# Nanobody mutants against the toxin RelE

The target is the bacterial addiction module toxin RelE.

Target sequence: MGRSNQKHNDAGKSLKEWNRIVKQAVWSLPQDILQDFPRAKILNGERARFTIKGNSYRLVAKINFRDQVVEVRVVGTHAEYDRIDALTI

Starting nanobody, numbered sequentially rather than by an antibody scheme: QLQLVESGGGLVQAGGSMRLSCAASGSISNYVMGWHRQAPGKQRELVAAILFDFTFYDDSVKGRFTISRDNTKNTVYLQMNSLKVEDTAVYYCARELLYISGGGYYWGQGTQVTVSS

Structure prediction before any mutation:
Amino acid sequence: MGRSNQKHNDAGKSLKEWNRIVKQAVWSLPQDILQDFPRAKILNGERARFTIKGNSYRLVAKINFRDQVVEVRVVGTHAEYDRIDALTI
Amino acid sequence: QLQLVESGGGLVQAGGSMRLSCAASGSISNYVMGWHRQAPGKQRELVAAILFDFTFYDDSVKGRFTISRDNTKNTVYLQMNSLKVEDTAVYYCARELLYISGGGYYWGQGTQVTVSS
């Protein structure tokens, strides 16, 4: 069965779960993110980095706490993340 | 306001194939894009979604449907193979609006897919 080689299906489930948690979160300040995502890293006042599917992927989101809008800026493997500027992407 | 326009629907025999397209009036590259469907008398349900190169499929369509996108054309596709009568529905393209404690969608108008036996 060739279908067993679709690695992104497992990451898709984890991204869906990340999305669900964000939709149910109560965050007023960047540090509030850590209540739901203890392993997240707060990068600055509007950006945070999340781990997806254990340590396999990184997701950077830009978060406007005033308007409550969340924008995903990048999702990549750990190695791909090391080559980007998370503060500006 | 973002506009999404679906095309490619129609009538097809069971076992057949069909490709849906969704043209967006703005950028799709950083957003979850999805195909949802609504059969008569049922709730609208997610069929497939894509964010960057990551995809998700409902179990009922895995192995038969493929979501893809072309960011240069702001277009999302759904390739549907091995179609079954139970795939009959209006198919909607969506771009997700993600909020803390909430969310929503920009929706297209839908395209009818009818699978005949």
């Amino acid at each position: 069965m060739g279908r067993s080689n679709q690695k992104h299906n497992d990451a898709g489930k984890s991204l869906k779960e990340w999305n669900r948690i964000v939709k149910q979160a109560v965050w007023s300040l960047p540090q509030d993110i850590l209540q739901d995502f203890p392993r997240a890293k707060i990068l600055n006042g509007e950006r945070a980095r999340f781990t997806i599917k254990g340590n396999s992927y990184r997701l950077v989101a830009k978060i406007n706490f005033r308007d409550q809008v969340v924008e995903v800026r990048v999702v990549g493997t750990h190695a791909e993340y090391d080559r980007i500027d998370a503060l500006t992407i | 306001q973002l506009q999404l326009v679906e095309s490619g629907g129609g009538l097809v025999q069971a076992g057949g194939s069909m490709r849906l397209s969704c043209a967006a009036s703005g950028s799709i590259s950083n957003y979850v894009m999805g195909w949802h469907r609504q059969a008569p008398g049922k709730q609208r349900e997610l069929v497939a979604a894509i964010l960057f190169d990551f995809t998700f499929y409902d179990d009922s369509v895995k192995g038969r449907f493929t979501i893809s996108r072309d960011n240069t054309k702001n277009t999302v596709y759904l390739q549907m193979n091995s179609l079954k009568v139970e795939d009959t529905a209006v198919y909607y393209c969506a771009r997700e609006l993600l909020y803390i404690s909430g969310g929503g969608y920009y929706w297209g108008q839908g395209t009818q897919v009818t699978v005949s036996s």

All structures and binding effects described here are computed predictions, not measurements.

## 1. Y57A

Does the nanobody mutation Y57A leave binding increased, decreased or unchanged?

Prediction: Essentially unchanged. Neither tyrosine nor alanine makes a lasting contact with RelE from this position in CDR2, the second binding loop, which probably explains why the ring is dispensable. The starting design remains the incumbent, the best design so far and the parent of the next mutant.

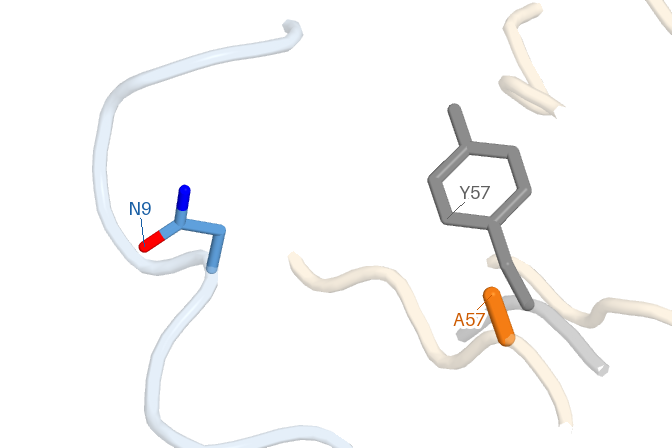
Binder Y57A with target N9, showing the old side chain in gray, the new one in orange and the target in blue. In every panel, a dashed line is a polar contact in that particular model; the text counts only contacts that most of the models share.

## 2. S101Y

True or false: S101Y would boost the binder's affinity.

Prediction: False; expected affinity falls sharply. In CDR3, binder S101 hydrogen-bonds to the backbone of target V22 and A25. The mutant cannot be placed reliably on RelE, so its contacts are unknown, but a loop lying this close to the target's backbone probably has no room for tyrosine.

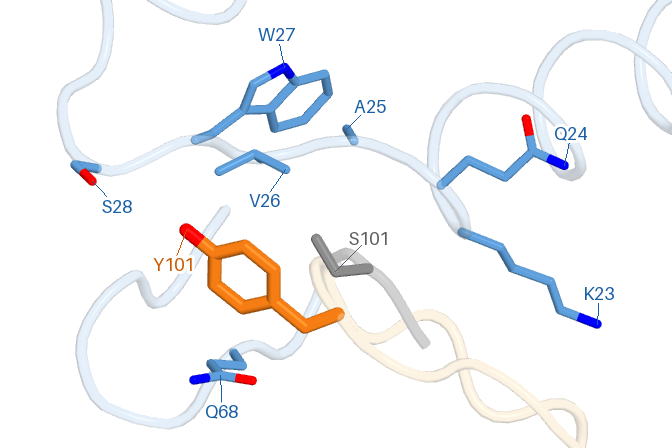
Binder S101Y with target residues K23 to S28 and Q68.

## 3. I100L

Does I100L undermine what the incumbent already does well?

Prediction: Yes, modelled binding weakens. I100 in CDR3 nestles against target A25, W27, I63, F65 and Q68, and shares a backbone hydrogen bond with Q68. No dependable binding arrangement emerges with leucine. Since both side chains are hydrophobic and alike in size, the position of the branch may matter.

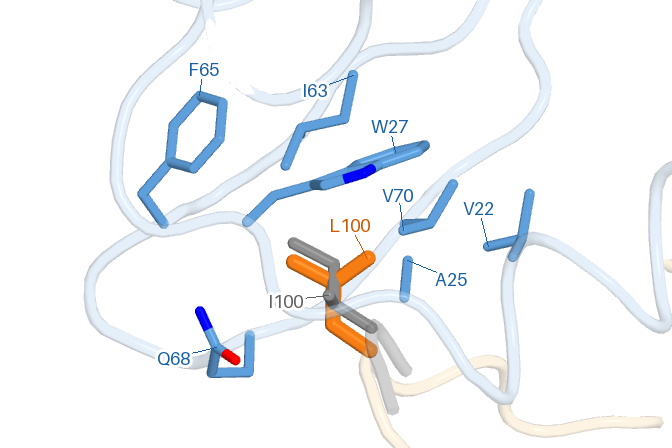
Binder I100L with target A25, W27, I63, F65 and Q68.

## 4. E96L

Could you say whether E96L is a favourable change for binding?

Prediction: No, it is computed to be highly unfavourable. E96 in CDR3 forms a hydrogen bond with target N19 and a salt bridge with target K23. The mutant's placement is uncertain, but a leucine side chain can supply neither interaction, a likely reason for the loss.

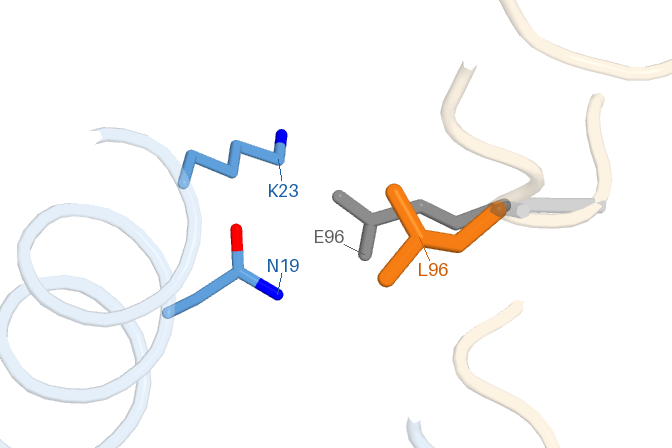
Binder E96L, laid onto the incumbent's pose, with target N19 and K23.

## 5. I100Q

I100Q: good idea or bad idea for binding?

Prediction: Bad idea; predicted binding drops. Binder I100 occupies a largely nonpolar pocket lined by target W27, I63 and F65. The mutant gives no trustworthy complex, plausibly because burying glutamine's amide there would cost hydrogen bonds to water with little in return.

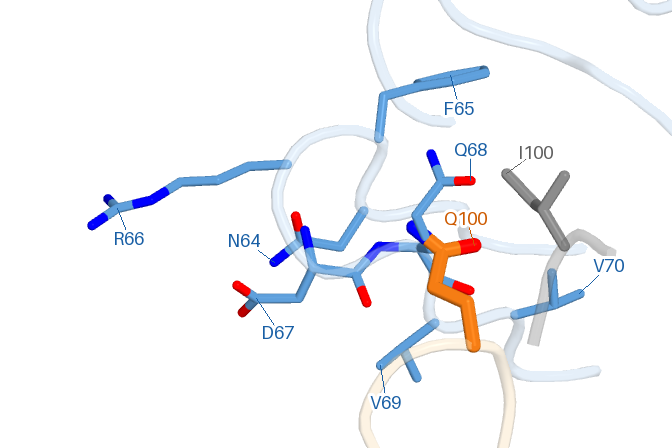
Binder I100Q, laid onto the incumbent's pose, with target residues N64 to V70.

## 6. F54H

Is binding increased, decreased or unchanged by F54H?

Prediction: Greatly decreased in the model. F54 in CDR2 rests against target H8, A11 and L15 on a helix, and target Y57 and V75 on strands. Where the mutant would sit is unclear. Histidine is also aromatic, but its smaller, more polar ring probably suits this mostly hydrophobic patch less well.

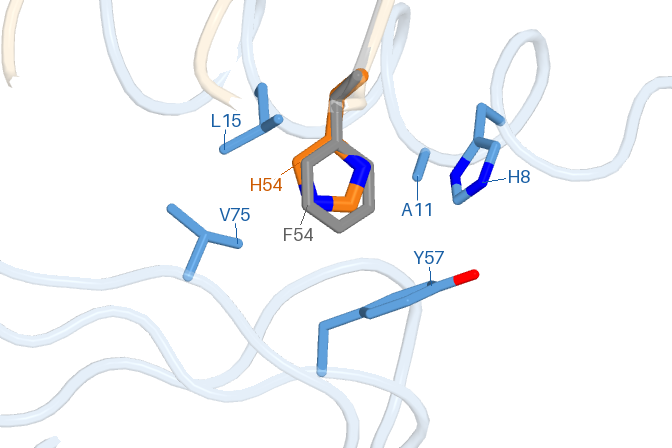
Binder F54H, laid onto the incumbent's pose, with target H8, A11, L15, Y57 and V75.

## 7. S101G

True or false: S101G would raise affinity for RelE.

Prediction: True, computed affinity rises substantially. Serine makes a backbone-to-backbone hydrogen bond with target V22 and also bonds to the backbone of target A25. Glycine engages both through its own backbone. With no side chain and more conformational freedom, it may let CDR3 settle more comfortably against RelE. This mutant becomes the incumbent.

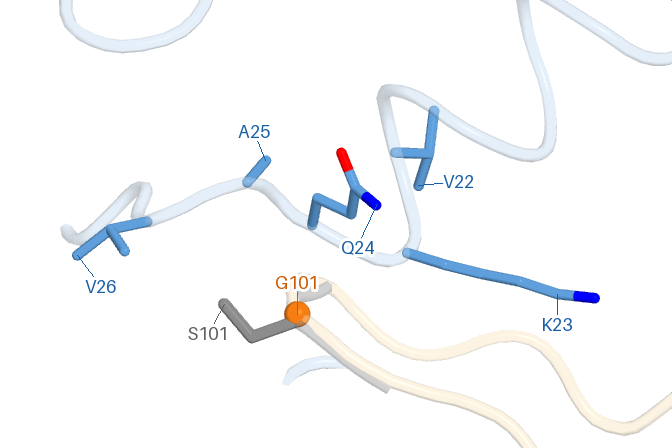
Binder S101G with target residues V22 to V26.

## 8. I100M

Does I100M undermine the new incumbent's binding?

Prediction: Yes, expected binding suffers severely. Methionine keeps most of isoleucine's partners but trades target A25 for V70. The backbone bond from binder G101 to target V22 gives way to one with K23. Binder Y99 also loses target Q68, and binder N30 loses its hydrogen bond to the backbone of target R73. The longer side chain seems to unsettle the fit well beyond its pocket.

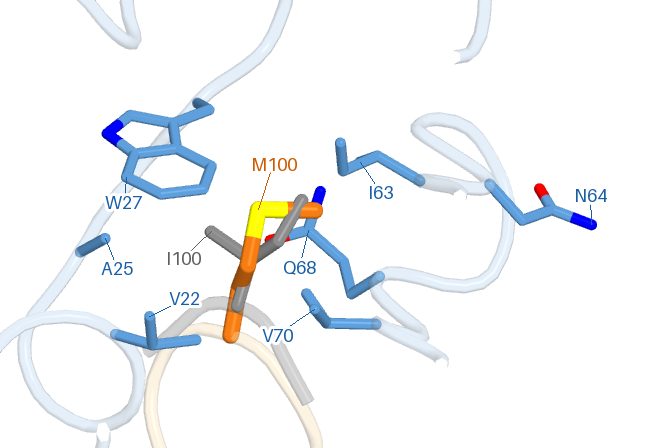
Binder I100M with target V22, A25, W27, I63, Q68 and V70.

## 9. E96L

With G101 in the binder, is E96L a favourable change?

Prediction: No, it is again predicted to be highly unfavourable. The incumbent's E96 still pairs with target N19 and K23, and leucine again leaves the complex unresolved. The gain from glycine apparently cannot make up for these polar interactions.

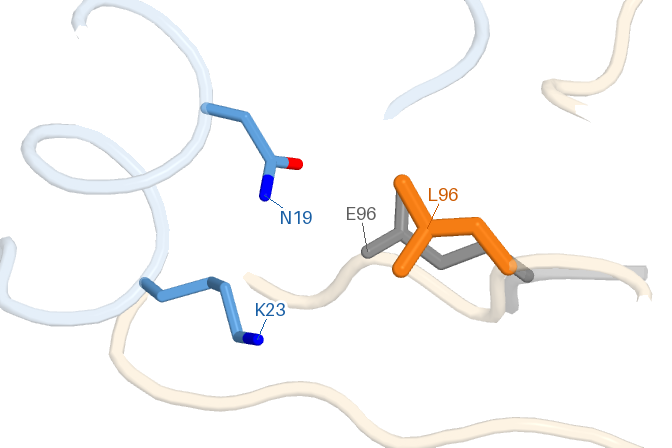
Binder E96L with target N19 and K23.

## 10. F54W/G102P

F54W/G102P: good idea or bad idea for binding?

Prediction: Bad idea; modelled binding drops steeply. In the incumbent, F54 touches target A11, L15, Y57 and V75, while G102 shares a backbone hydrogen bond with target K23. The mutant has no reliable placement. Tryptophan may be too bulky, and proline restricts the backbone and lacks an amide hydrogen, but either mutation or both could be responsible.

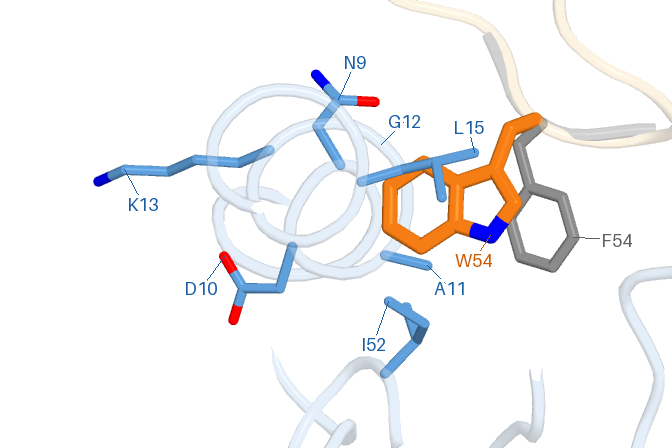
Binder F54W, laid onto the incumbent's pose, with target A11, G12, L15 and I52.

## 11. I100L

In the binder carrying G101, does I100L leave binding increased, decreased or unchanged?

Prediction: Decreased, as computed before. Leucine keeps the backbone bond to target Q68 but, like methionine, exchanges target A25 for V70. Binder G101 gains a backbone bond with target K23, while binder N30 loses its bond to target R73. The shared pattern suggests that isoleucine, branched close to the backbone, seats the loop better.

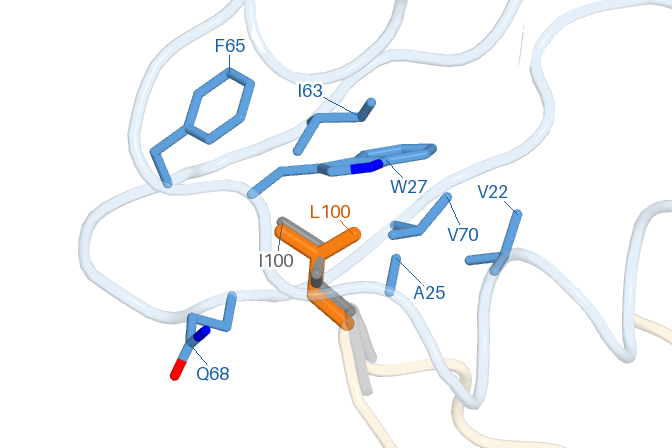
Binder I100L with target A25, W27, I63, F65, Q68 and V70.

## 12. F52L

True or false: F52L would boost affinity.

Prediction: False; predicted affinity goes down. F52 in CDR2 lies along the target strand from V72 to V75, whereas leucine reaches only V74 and V75. Binder N30 loses its bond to target R73, and binder K62 approaches the likewise positive target K13. The broad ring probably covers this strand better.

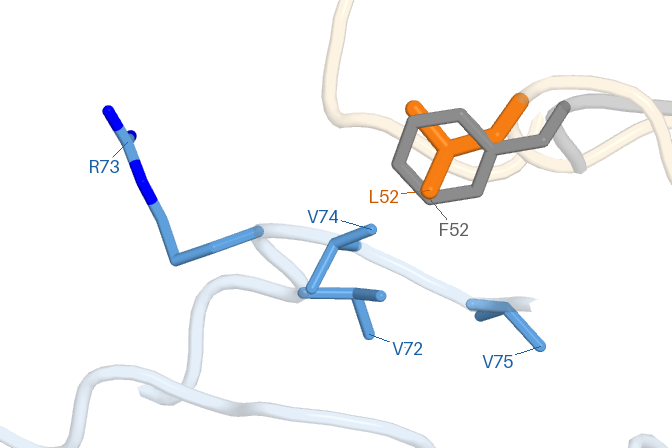
Binder F52L with target V72, R73, V74 and V75.

## 13. F52V/L98F

Does F52V/L98F undermine what the incumbent does well?

Prediction: Yes, computed binding is far weaker. Binder F52 covers target V72 to V75, while L98 in CDR3 fits among target W18, V22, K23 and V70 and shares a backbone bond with V70. The mutant's contacts cannot be assigned with confidence. Valine may cover too little and phenylalanine may crowd its site, but this pair does not separate the two effects.

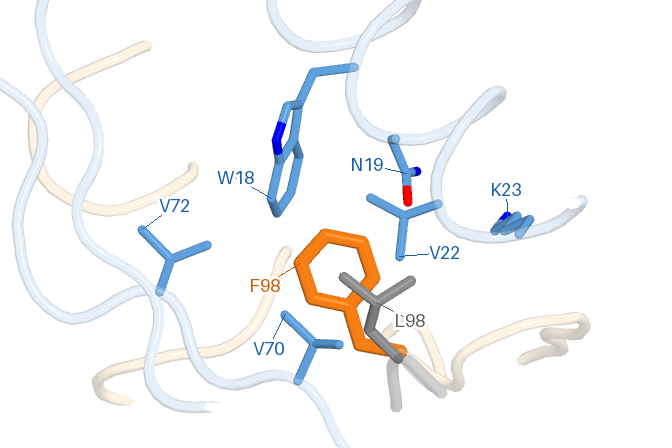
Binder L98F with target W18, N19, V22, K23, V70 and V72.

## 14. L98F

Could you say whether L98F alone is favourable?

Prediction: No, it is expected to be highly unfavourable even by itself. Phenylalanine keeps the backbone bond to target V70 and reaches target N19 and V72, but loses V22. Binder I100 picks up target V70, while binder Y99 loses target Q68. These exchanges do not readily explain so large a loss, though the ring may be a poor shape for the space between helix and strand.

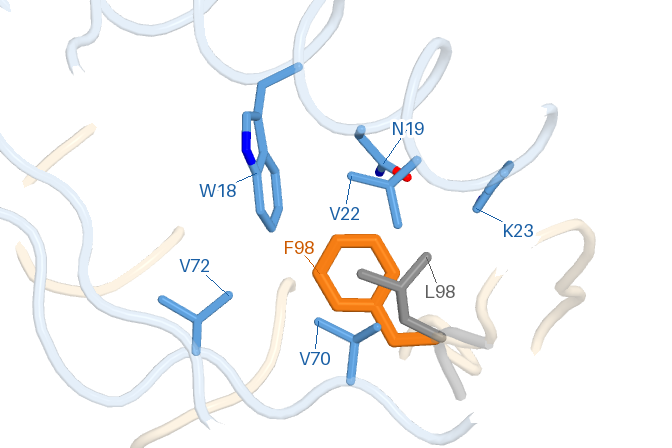
Binder L98F with target W18, N19, V22, K23, V70 and V72.

## 15. L51F

L51F: good idea or bad idea for binding?

Prediction: Good idea, modelled affinity rises. L51 in CDR2 touches only target V72, while phenylalanine reaches target L15 as well. In CDR1, binder Y31 now leans on target E71 and hydrogen-bonds to it. The larger ring plausibly fills spare room between helix and strand. L51F joins S101G in the incumbent.

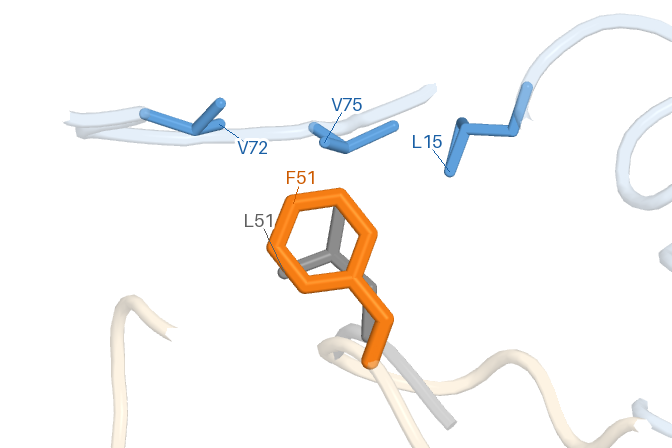
Binder L51F with target L15, V72 and V75.

## 16. E96D/G101F

Is binding increased, decreased or unchanged by E96D/G101F?

Prediction: Greatly decreased in the model. Binder E96 engages target N19 and K23, and binder G101 bonds to target V22 and A25. No convincing complex emerges for the mutant. Aspartate keeps the charge but may fall short, while phenylalanine brings the sort of bulk tyrosine did at 101. Their separate contributions are unknown.

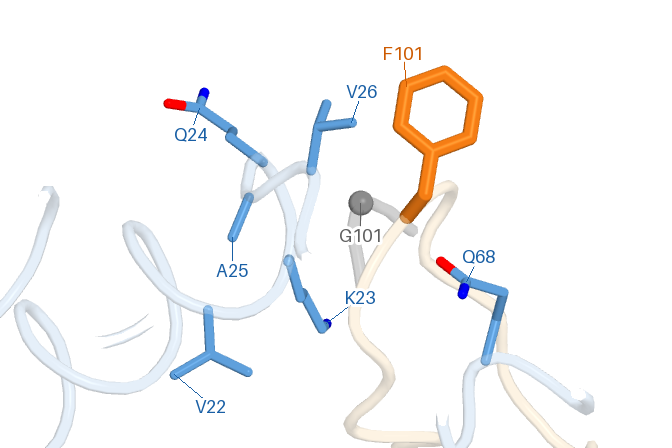
Binder G101F with target residues V22 to V26 and Q68.

## 17. F51L/D53E

True or false: F51L/D53E would raise affinity.

Prediction: False; expected affinity goes down. With leucine back at binder position 51, the contact with target L15 disappears, as do those between binder Y31 and target E71. Binder E53 touches target H8 as aspartate did, but also nears the negatively charged target E80. Undoing L51F could account for the loss, so the role of charge repulsion is uncertain.

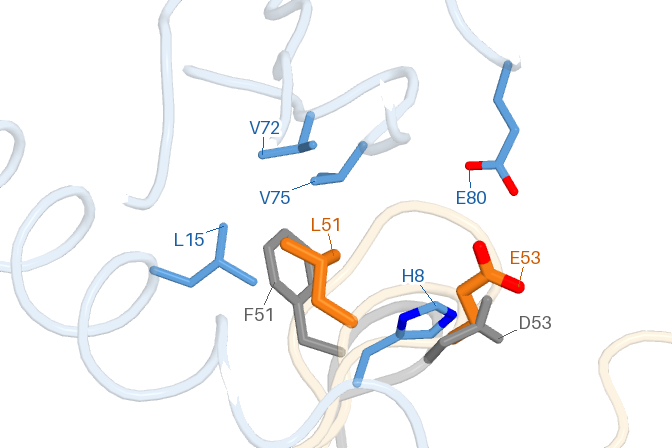
Binder F51L/D53E with target H8, L15, V72, V75 and E80.

## 18. D53E/G103S

Does D53E/G103S undermine what the incumbent does well?

Prediction: No, it builds on it, and predicted binding improves. In CDR3, G103 has no persistent target contact, whereas serine rests against target K23. In CDR2, D53 sits against target H8, whereas glutamate only grazes target H8 and Y57. The new K23 contact is a plausible contributor, but neither mutation is tested alone. Both are carried forward.

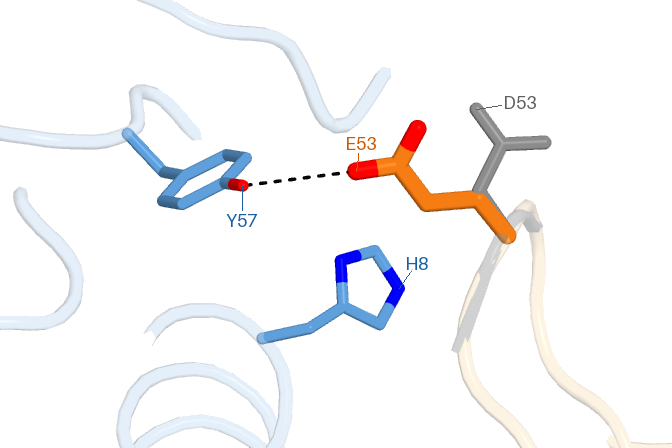
Binder D53E with target H8 and Y57.

## What RelE wants from a binder

The best design overall carries L51F/D53E/S101G/G103S. Its interface is modelled with confidence, and it is predicted to bind far better than the starting nanobody.

Final sequence: QLQLVESGGGLVQAGGSMRLSCAASGSISNYVMGWHRQAPGKQRELVAAIFFEFTFYDDSVKGRFTISRDNTKNTVYLQMNSLKVEDTAVYYCARELLYIGGSGYYWGQGTQVTVSS

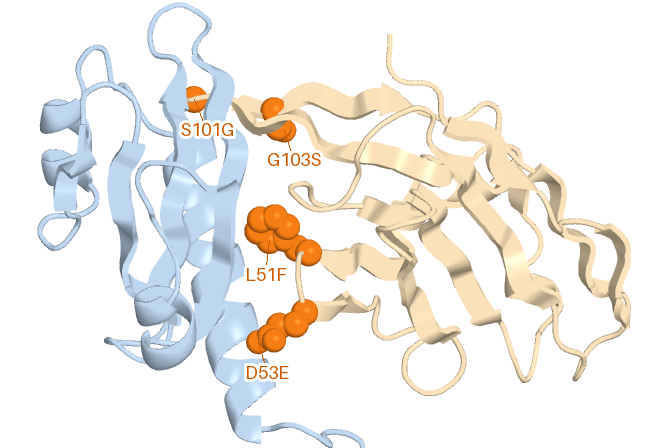
The final complex, with RelE in pale blue, the nanobody in pale orange and the side chains that differ from the start as orange spheres.

In CDR2, the predictions favour phenylalanine at binder positions 51, 52 and 54, covering the target surface around L15 and V72 to V75. Binder F56 extends this cover to target G12 and K16, while N30 and Y31 in CDR1 add hydrogen bonds along target E71 to R73.

In CDR3, they favour a precise fit: glutamate at 96 for target N19 and K23, leucine at 98 beside target W18 and V22, and isoleucine at 100 among target W27, I63 and F65. Backbone hydrogen bonds from binder L98, I100, G101 and G102 fasten the loop, and glycine is the best residue tried at 101. Binder E53 and S103 are supported only as a pair.

The predictions argue against leucine at binder position 52, histidine at 54, loss of the charge at 96, aromatic rings at 98 or 101, and even close substitutes for I100. Added bulk has to be judged site by site: the same change from leucine to phenylalanine improves computed binding at 51 and greatly weakens it at 98.